# Nanobody variants against an HTH merR-type domain-containing protein

Target, an HTH merR-type domain-containing protein: MTKQQFLTNAGVEVQTLEFWIEQQWLIPEQTATDMNFSDTDVARAHLIRDLKGDLGVNDEGIDVILHLVDQLHGLRRAFEQLQDDLQRPPSR

Starting nanobody, numbered sequentially along the chain: DVQLVESGGGLVQAGGSLRLSCAASGFTVRKYNMYWGRQAPGKGREWVSFIGSSGGITAYASSVKGRFTISRDNAKNTLYLQMNNLKPEDTALYYCAKDKNRYKPYGFSWGQGTQVTVSS

Co-folded model of the target and the binder:
């Protein structure tokens, strides 16, 4: 989805999105002229909004929480998938 | 562009030590989960070690636990693997790796590897 579609679907202002990308809380796909957002980006945006809005977590706490969630998934993937990726270098 | 360049491999006698380095560019090592993997001759690749993006969580394959230590230096943007009490079974090509995206399952970016050979 486009940046504008994402802003509408996630209910975020452009300045907020720019801050989240700068913090690497969101990492959309970047093309030469545009950004592409996925359903995973929308789900992540909802998590950040819930932490901030519903739970009152400050920016420093959000950063810690997102790193912890990402570490959990990275460890799970390490057990299951790292061997296959290490056998095949990325094609360019 | 993301680049990972491993170094510090070589020939070492059993019981010896080596320290591998993984110099990173195009991203900040602190912000990503980082991994070491290896491939022994005639075998499939296996996971060796993990360090979490905040640097608090580390994990090791059972075959290396207690002998290997993963670490990073944020100022040098570099990942390390300290390997102690090396065994002939540790002979392999060692790779560092990074998730392509922090939270999307897009696979790994990884380096060309550095050879470690442990003689008996």
């Amino acid at each position: 989805m486009t940046k504008q579609q994402f802003l509408t679907n996630a209910g975020v202002e452009v300045q907020t999105l720019e801050f989240w990308i700068e913090q690497q809380w969101l990492i959309p796909e970047q093309t030469a002229t545009d950004m592409n957002f996925s359903d995973t980006d929308v789900a992540r945006a909802h998590l950040i909004r819930d932490l901030k809005g519903d739970l009152g977590v400050n920016d420093e706490g959000i950063d810690v929480i997102l790193h912890l969630v990402d570490q959990l998934h990275g460890l799970r993937r390490a057990f299951e998938q790292l061997q296959d990726d290490l056998q095949r270098p990325p094609s360019r | 562009d993301v680049q990972l360049v491993e170094s510090g491999g070589g020939l070492v006698q059993a019981g010896g030590s080596l320290r591998l380095s993984c110099a990173a560019s195009g991203f900040t090592v602190r912000k990503y989960n980082m991994y070491w993997g290896r491939q022994a001759p005639g075998k499939g690749r296996e996971w060796v070690s993990f360090i979490g993006s905040s640097g608090g969580i580390t994990a090791y394959a059972s075959s290396v636990k207690g002998r290997f230590t993963i670490s990073r230096d944020n100022a040098k943007n570099t990942l390390y693997l300290q390997m102690n009490n090396l065994k002939p079974e540790d002979t392999a090509l060692y790779y560092c790796a990074k998730d392509k995206n922090r939270y999307k399952p897009y696979g790994f970016s990884w380096g060309q590897g550095t050879q470690v050979t442990v003689s008996s």

All structures and effects on binding are computed rather than measured, and reflect how a predictive model rates each interface.

## Round 1: N to R at position 33, R to W at position 102

How does the starting binder, our first reference, respond to these CDR1 and CDR3 replacements?

The predicted effect is negative. In the reference, binder N33 hydrogen-bonds to the backbone of target D70, while binder R102 forms a salt bridge with D70 and hydrogen-bonds to target Q24 and H67. The variant cannot be placed reliably. Tryptophan's inability to keep the salt bridge may matter, but either replacement could be responsible.

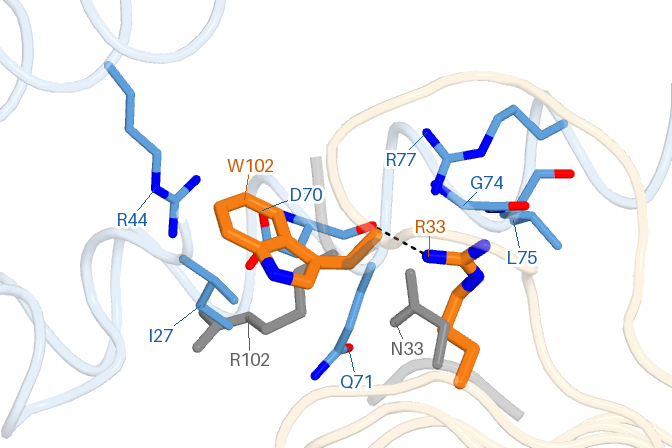
Binder N to R at position 33 and R to W at position 102, with old side chains gray, new ones orange and target residues, including I27 and D70, blue. Dashes in these pictures mark polar contacts in a single prediction; some don't hold up in repeat predictions, and the text doesn't count them.

## Round 2: Y to R at position 103, K to Y at position 104

What happens when a ring and a positive charge trade places in CDR3?

The variant scores below the reference. Binder Y103 normally lies against target L26, I27, T40 and R44 and hydrogen-bonds to D41, which also pairs with binder K104. The new arrangement is uncertain, but the original order of ring and charge probably suits this patch better.

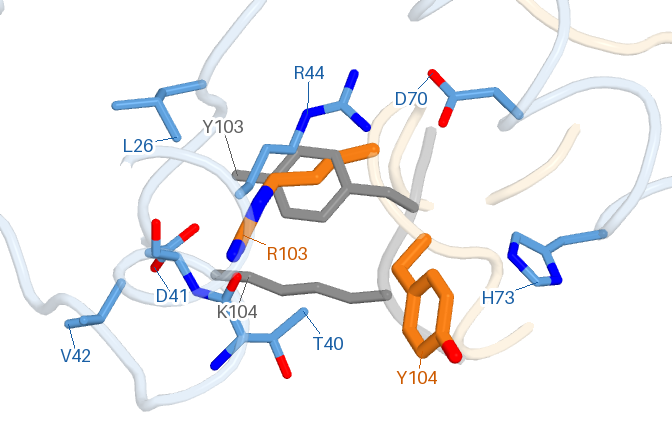
Y to R at position 103 and K to Y at position 104, overlaid on the earlier pose near target T40, D41 and R44.

## Round 3: N to D at position 33, S to T at position 54

What do an added charge in CDR1 and an added methyl group in CDR2 do?

Their predicted effect is negative, and no dependable binding position emerges. Binder S54 only grazes target H67, whereas binder N33 donates a hydrogen bond to the target's D70 backbone. Aspartate cannot donate that bond, a plausible cause that this pair does not isolate.

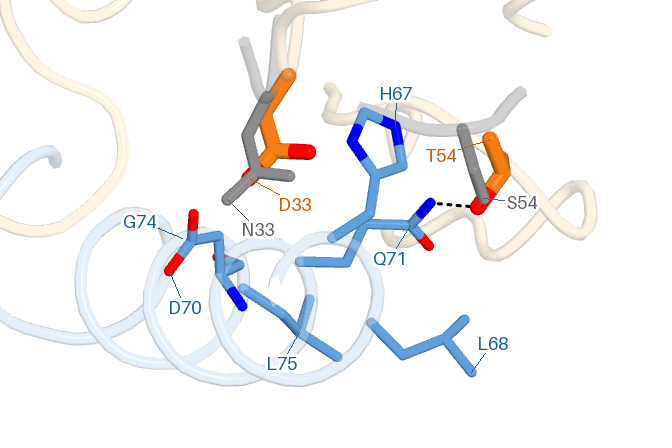
N to D at position 33 and S to T at position 54, with target H67, D70 and Q71.

## Round 4: F to W at position 50, P to Y at position 105

How does the binder fare with more aromatic surface in CDR2 and CDR3?

It scores above the reference, and both replacements are carried forward. Binder F50 touches target Q71, G74 and L75; in a shifted pose, W50 covers G74, L75 and A78. The small glycine and alanine plausibly leave room on this helix for a broad ring. Binder P105 has no lasting contact, while Y105 reaches target H73 and R77.

Elsewhere, binder Y35 and S54 gain hydrogen bonds to target R77 and Q71, respectively, and binder S53 loses its bond to target H67. Neither replacement can take sole credit.

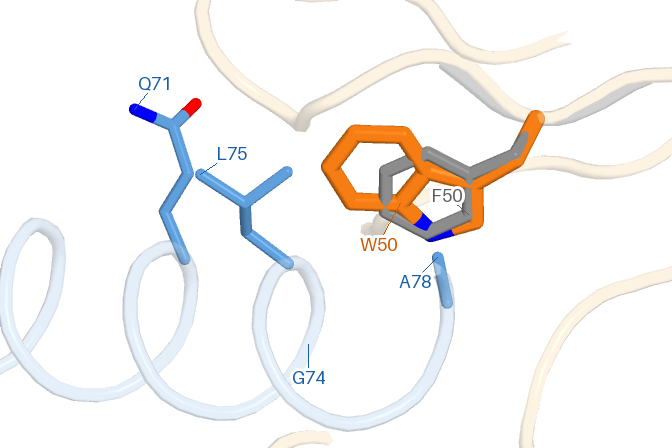
F to W at position 50, with the old binder overlaid on the new pose beside target Q71, G74, L75 and A78.

## Round 5: K to N at position 31

Does a shorter, neutral side chain matter at this CDR1 position?

The variant scores far below the reference and has no trustworthy placement. Binder K31 only brushes target Q24 and H67, so its contacts do not explain so large a drop.

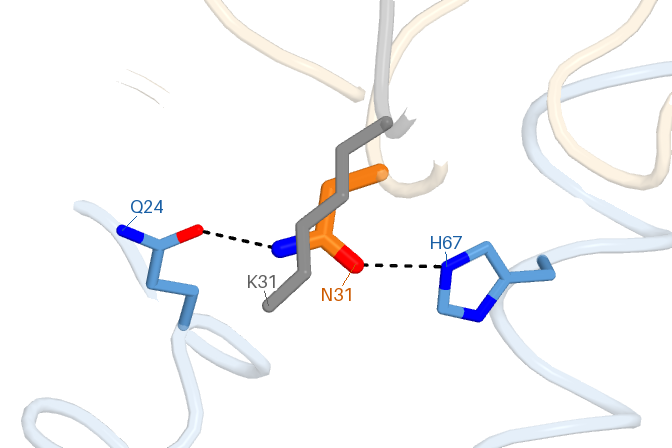
K to N at position 31, beside target Q24 and H67.

## Round 6: K to N at position 31, D to E at position 99

What if the same asparagine comes with a longer acid in CDR3?

Now the predicted effect is positive, and the pair joins the reference. Binder N31 hydrogen-bonds to target H67, which K31 only skims, and binder E99 keeps the salt bridge that D99 makes with target R77. Binder W47 gains contact with target Q81, while binder Y35 loses its bond to R77.

Only E99 separates this variant from round 5, so it makes the difference when N31 is present. Its extra reach may let both loops engage at once.

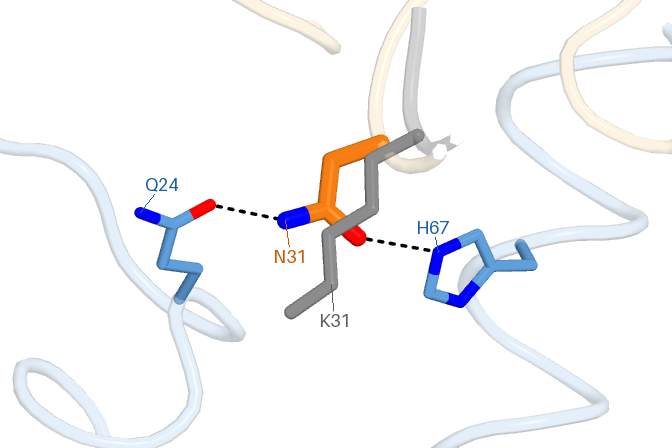
K to N at position 31, shown with target Q24 and H67.

## Round 7: N to T at position 33, Y to W at position 105

Where do a branched residue in CDR1 and a larger ring in CDR3 leave the design?

It scores far below the reference, with its position on the target unresolved. Threonine may be too short to keep binder N33's bond to the target's D70 backbone, or tryptophan may fit against target R77 less well than binder Y105 does.

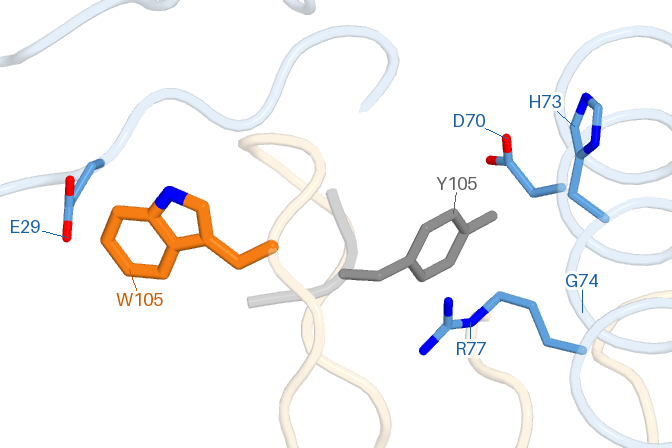
Y to W at position 105, overlaid on the earlier pose near target H73 and R77.

## Round 8: E to M at position 99, Y to G at position 105

How do methionine and glycine serve in CDR3?

The predicted effect is strongly negative. In the reference, target R77 meets both the charge of binder E99 and the ring of binder Y105. The variant yields no reliable complex, but methionine has no charge and glycine no side chain, so R77 probably loses both partners.

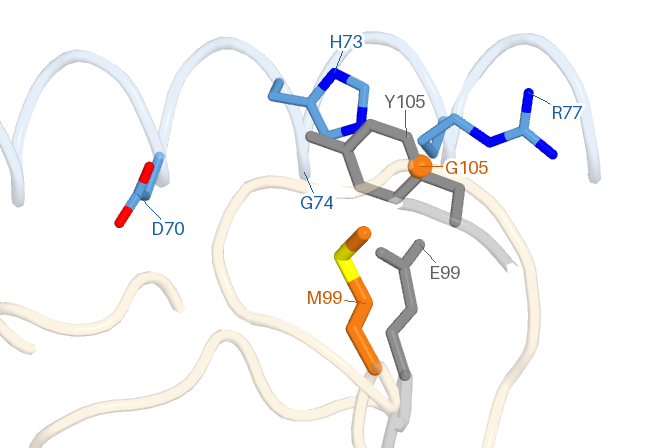
E to M at position 99 and Y to G at position 105, with target H73 and R77.

## Round 9: S to G at position 54, Y to F at position 103

What follows when CDR2 and CDR3 each shed a hydroxyl?

This design scores far below the reference and cannot be positioned with confidence. Binder S54 hydrogen-bonds to target Q71, and binder Y103 to target D41. Phenylalanine preserves the ring, but neither new residue can make a side-chain hydrogen bond, suggesting that at least one of these bonds matters.

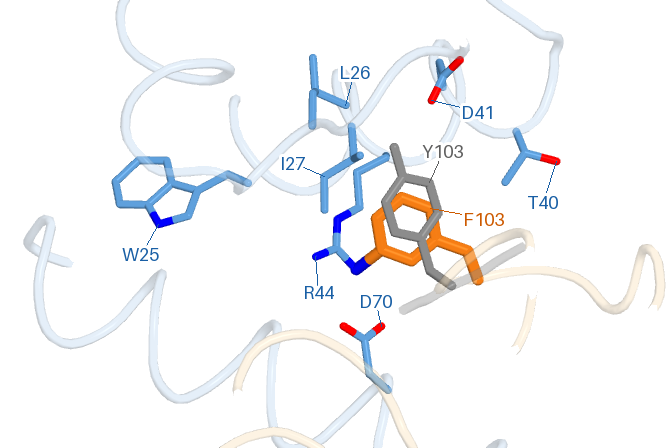
Y to F at position 103, among target L26, I27, T40, D41 and R44.

## Round 10: Y to T at position 35

Can threonine stand in for this CDR1 tyrosine?

The predicted effect is large and negative, leaving the binding geometry uncertain. Binder Y35 has only light contact with target G74, R77, A78 and Q81, which hardly explains the result. Its ring may instead support neighbouring binder side chains.

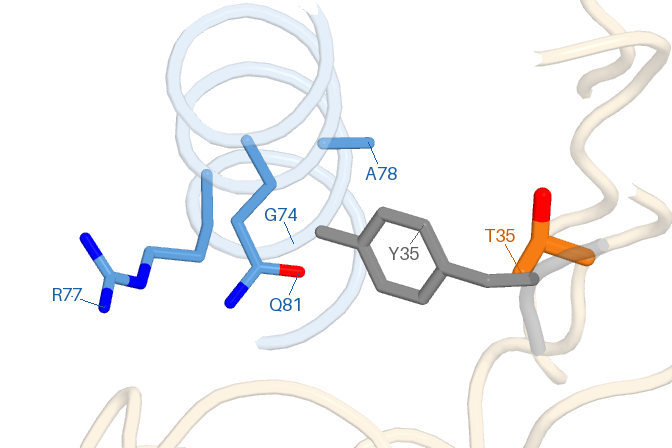
Y to T at position 35, with target G74, R77, A78 and Q81.

## Round 11: S to L at position 54, Y to Q at position 105

What comes of leucine in CDR2 together with glutamine in CDR3?

The variant scores about level with the reference and is not kept. Binder L54 gives up serine's side-chain bond to target Q71, but retains the backbone bond and adds contact with target H67 and L68. Binder Q105 rests against target R77, as tyrosine does. New packing may offset what is lost.

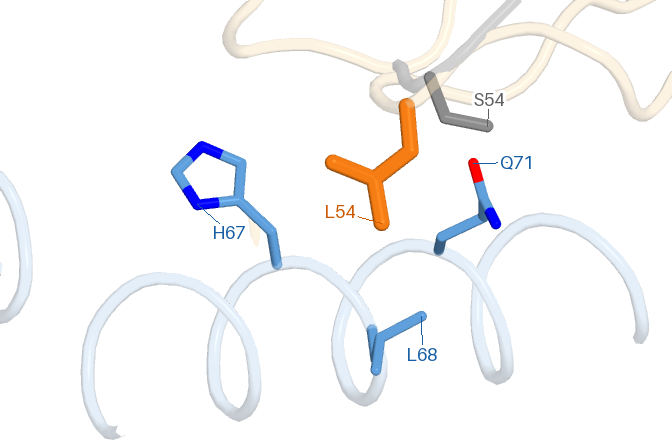
S to L at position 54, beside target H67, L68 and Q71.

## Round 12: R to S at position 30, Y to F at position 106

Does removing a CDR1 charge and a CDR3 hydroxyl change the prediction?

The pair scores far below the reference, without a credible binding position. Binder R30 only grazes target D63 and H67, and binder Y106 has no consistent partner in this reference. These contacts leave the drop unexplained.

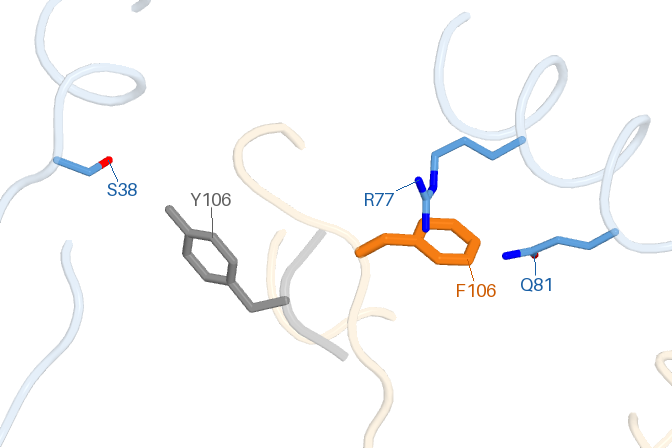
Y to F at position 106, overlaid on the earlier pose with target S38, R77 and Q81.

## Round 13: R to S at position 30, Y to W at position 103

And if that serine accompanies a larger CDR3 ring?

The predicted effect is again strongly negative, and the new contacts are unknown. Binder Y103 fits among target L26, I27, T40 and R44, where tryptophan may be too bulky and miss the bond to D41. However, this round shares the loss of the lightly contacting binder R30 with round 12, so tryptophan cannot be singled out.

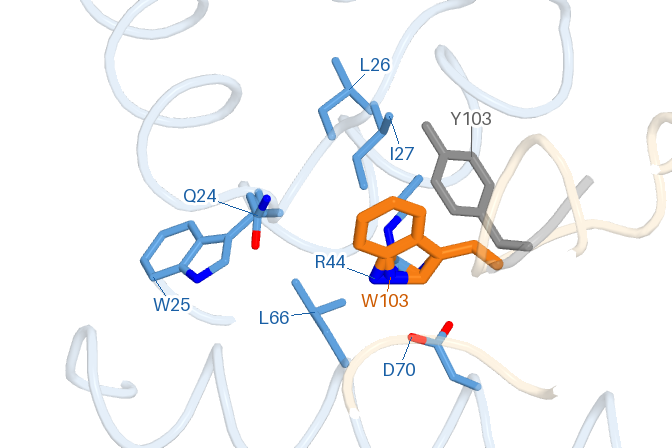
Y to W at position 103, near target L26, I27 and R44.

## Round 14: Y to L at position 35, E to R at position 99

How does leucine in CDR1 combine with a charge reversal in CDR3?

The combination scores far below the reference and gives no dependable structure of the complex. Arginine would put a positive charge near target R77, where binder E99 forms a salt bridge. Repulsion is plausible, though round 10 suggests that losing binder Y35 could be enough, despite its faint contacts.

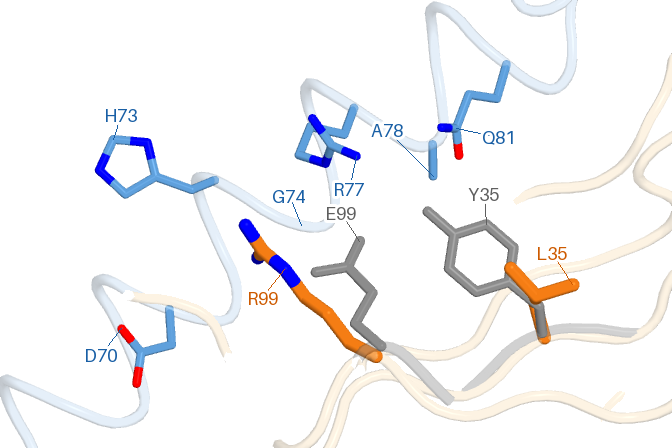
Y to L at position 35 and E to R at position 99, overlaid on the earlier pose near target R77 and A78.

## Round 15: W to F at position 50, K to Y at position 104

What results from a smaller ring in CDR2 and an extra ring in CDR3?

The predicted effect is strongly negative. Binder W50 covers target G74, L75 and A78, while binder K104 pairs with target D41 and bonds to the I27 backbone. The variant's placement is unclear, as with Y104 in round 2. The missing salt bridge is a likely contributor, though the smaller ring may also count.

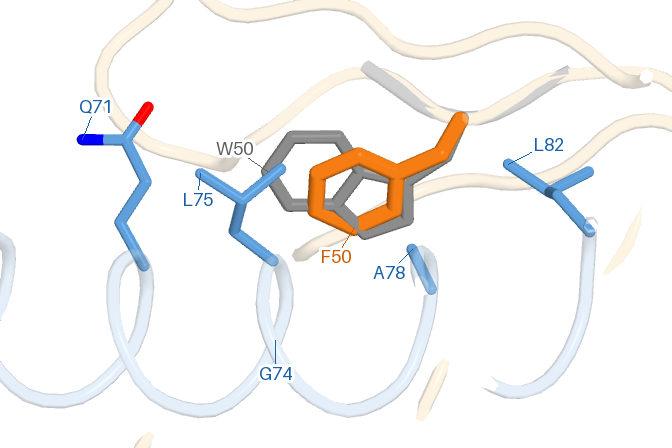
W to F at position 50, overlaid on the earlier pose beside target G74, L75 and A78.

## Round 16: V to F at position 29

What does a bulkier hydrophobic residue do at this CDR1 position?

It scores far above the reference and is carried forward. Neither V29 nor F29 of the binder holds a steady target contact, so the effect appears indirect. Nearby, binder T28 gains a hydrogen bond to target Q24, and the binder's R30 backbone gains one to target H67, although binder R102 loses contact with H67. Phenylalanine here commonly tucks into a nanobody's core, and may set CDR1 in a shape that suits the target.

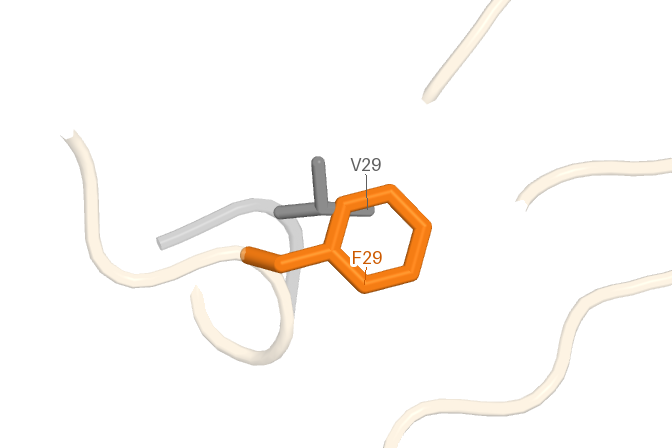
V to F at position 29, with no target residue close enough to draw.

## Round 17: W to F at position 50, Y to D at position 106

How does phenylalanine in CDR2 fare alongside a new acid in CDR3?

The predicted effect is negative. Binder F50 still meets target G74, L75 and A78, with a smaller ring. Binder Y106, which in this reference leans on and hydrogen-bonds to target E29, gives way to an aspartate with no stable partner. Binder K104 also loses its salt bridge to E29. An acid may be poorly suited near that glutamate, but the two effects are not separated.

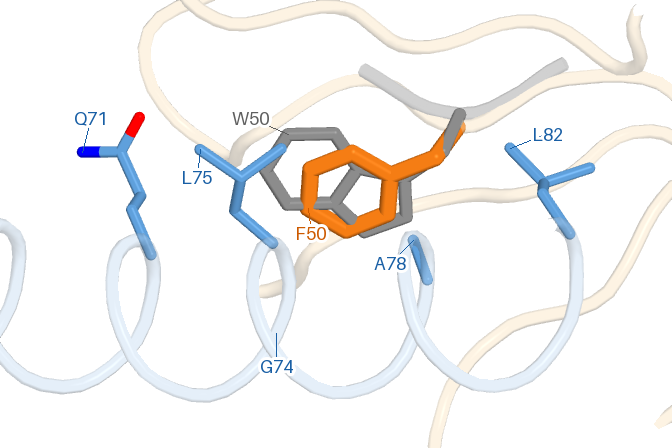
W to F at position 50, with target G74, L75 and A78.

## Round 18: W to F at position 50, Y to P at position 105

What if both positions return to their starting residues?

The design scores below the reference, consistent with round 4. Binder F50 keeps tryptophan's partners, but P105 scarcely reaches target R77, against which Y105 rests. Binder E99 also loses its packing against R77, so thinner coverage of that arginine may contribute.

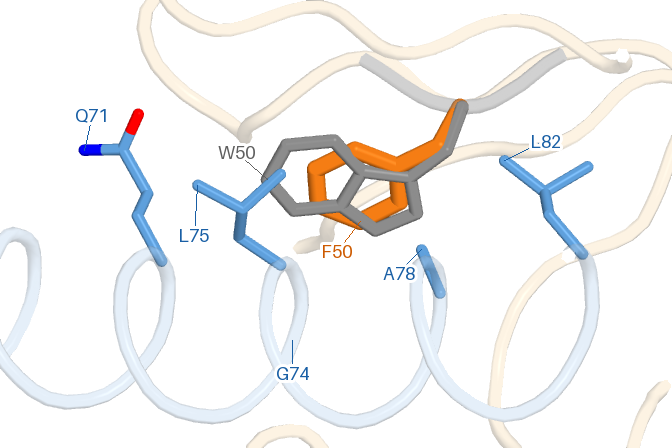
W to F at position 50, near target Q71, G74, L75 and A78.

## Round 19: W to I at position 50, Y to T at position 105

How do branched side chains compare with these two rings?

They score far below the reference. Binder I50 meets target A78, F79 and L82, further along the helix than tryptophan's G74, L75 and A78, and binder T105 only brushes target R77. The hydrogen bonds from binder R30 to target H67 and from binder N33 to target D70 disappear, suggesting that the rings help seat the wider interface.

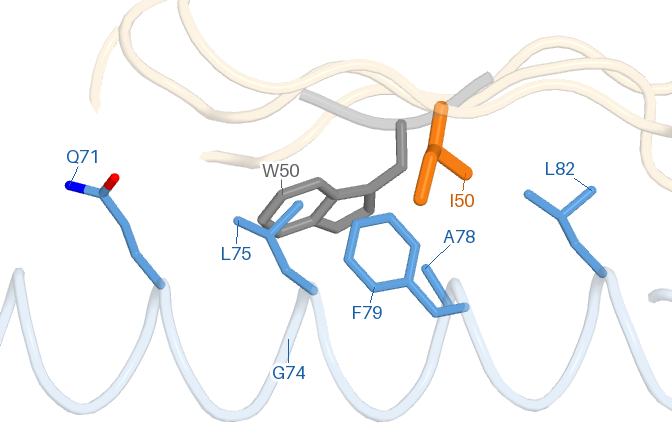
W to I at position 50, beside target L75, A78, F79 and L82.

## The resulting design

The best design is the round 16 variant, which scores far above the start and has a confidently predicted interface. It carries F29, N31, W50, E99 and Y105.

Its sequence: DVQLVESGGGLVQAGGSLRLSCAASGFTFRNYNMYWGRQAPGKGREWVSWIGSSGGITAYASSVKGRFTISRDNAKNTLYLQMNNLKPEDTALYYCAKEKNRYKYYGFSWGQGTQVTVSS

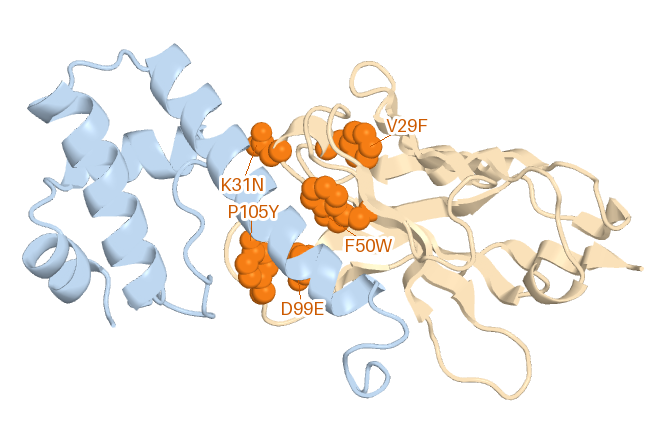
The whole final complex, with the target pale blue, the binder pale orange and side chains that differ from the start as orange spheres.

## What this target wants from a binder

Along the target helix from H67 to Q81, the predictions favor a broad ring, binder W50, over G74, L75 and A78. Target R77 is best served by an acid at binder position 99 and a side chain at 105 that lies against it: tyrosine, or possibly glutamine. Small polar binder residues N31, N33, S53 and S54 supply hydrogen bonds to target H67, D70 and Q71.

In CDR3, the predictions favor keeping binder R102 and K104 opposite target D70 and D41, binder Y103 against target L26, I27, T40 and R44, and binder Y106 beside target E29. They also favor aromatic residues at binder positions 29 and 35, probably in part for structural support.

The modelled results argue against removing these charge pairs, stripping hydrogen-bond donors without compensation, shrinking the rings at binder positions 50 and 105 together, or using N31 without E99. Most of these preferences rest on paired replacements; the most direct evidence supports F29, Y35 and the dependence of N31 on E99.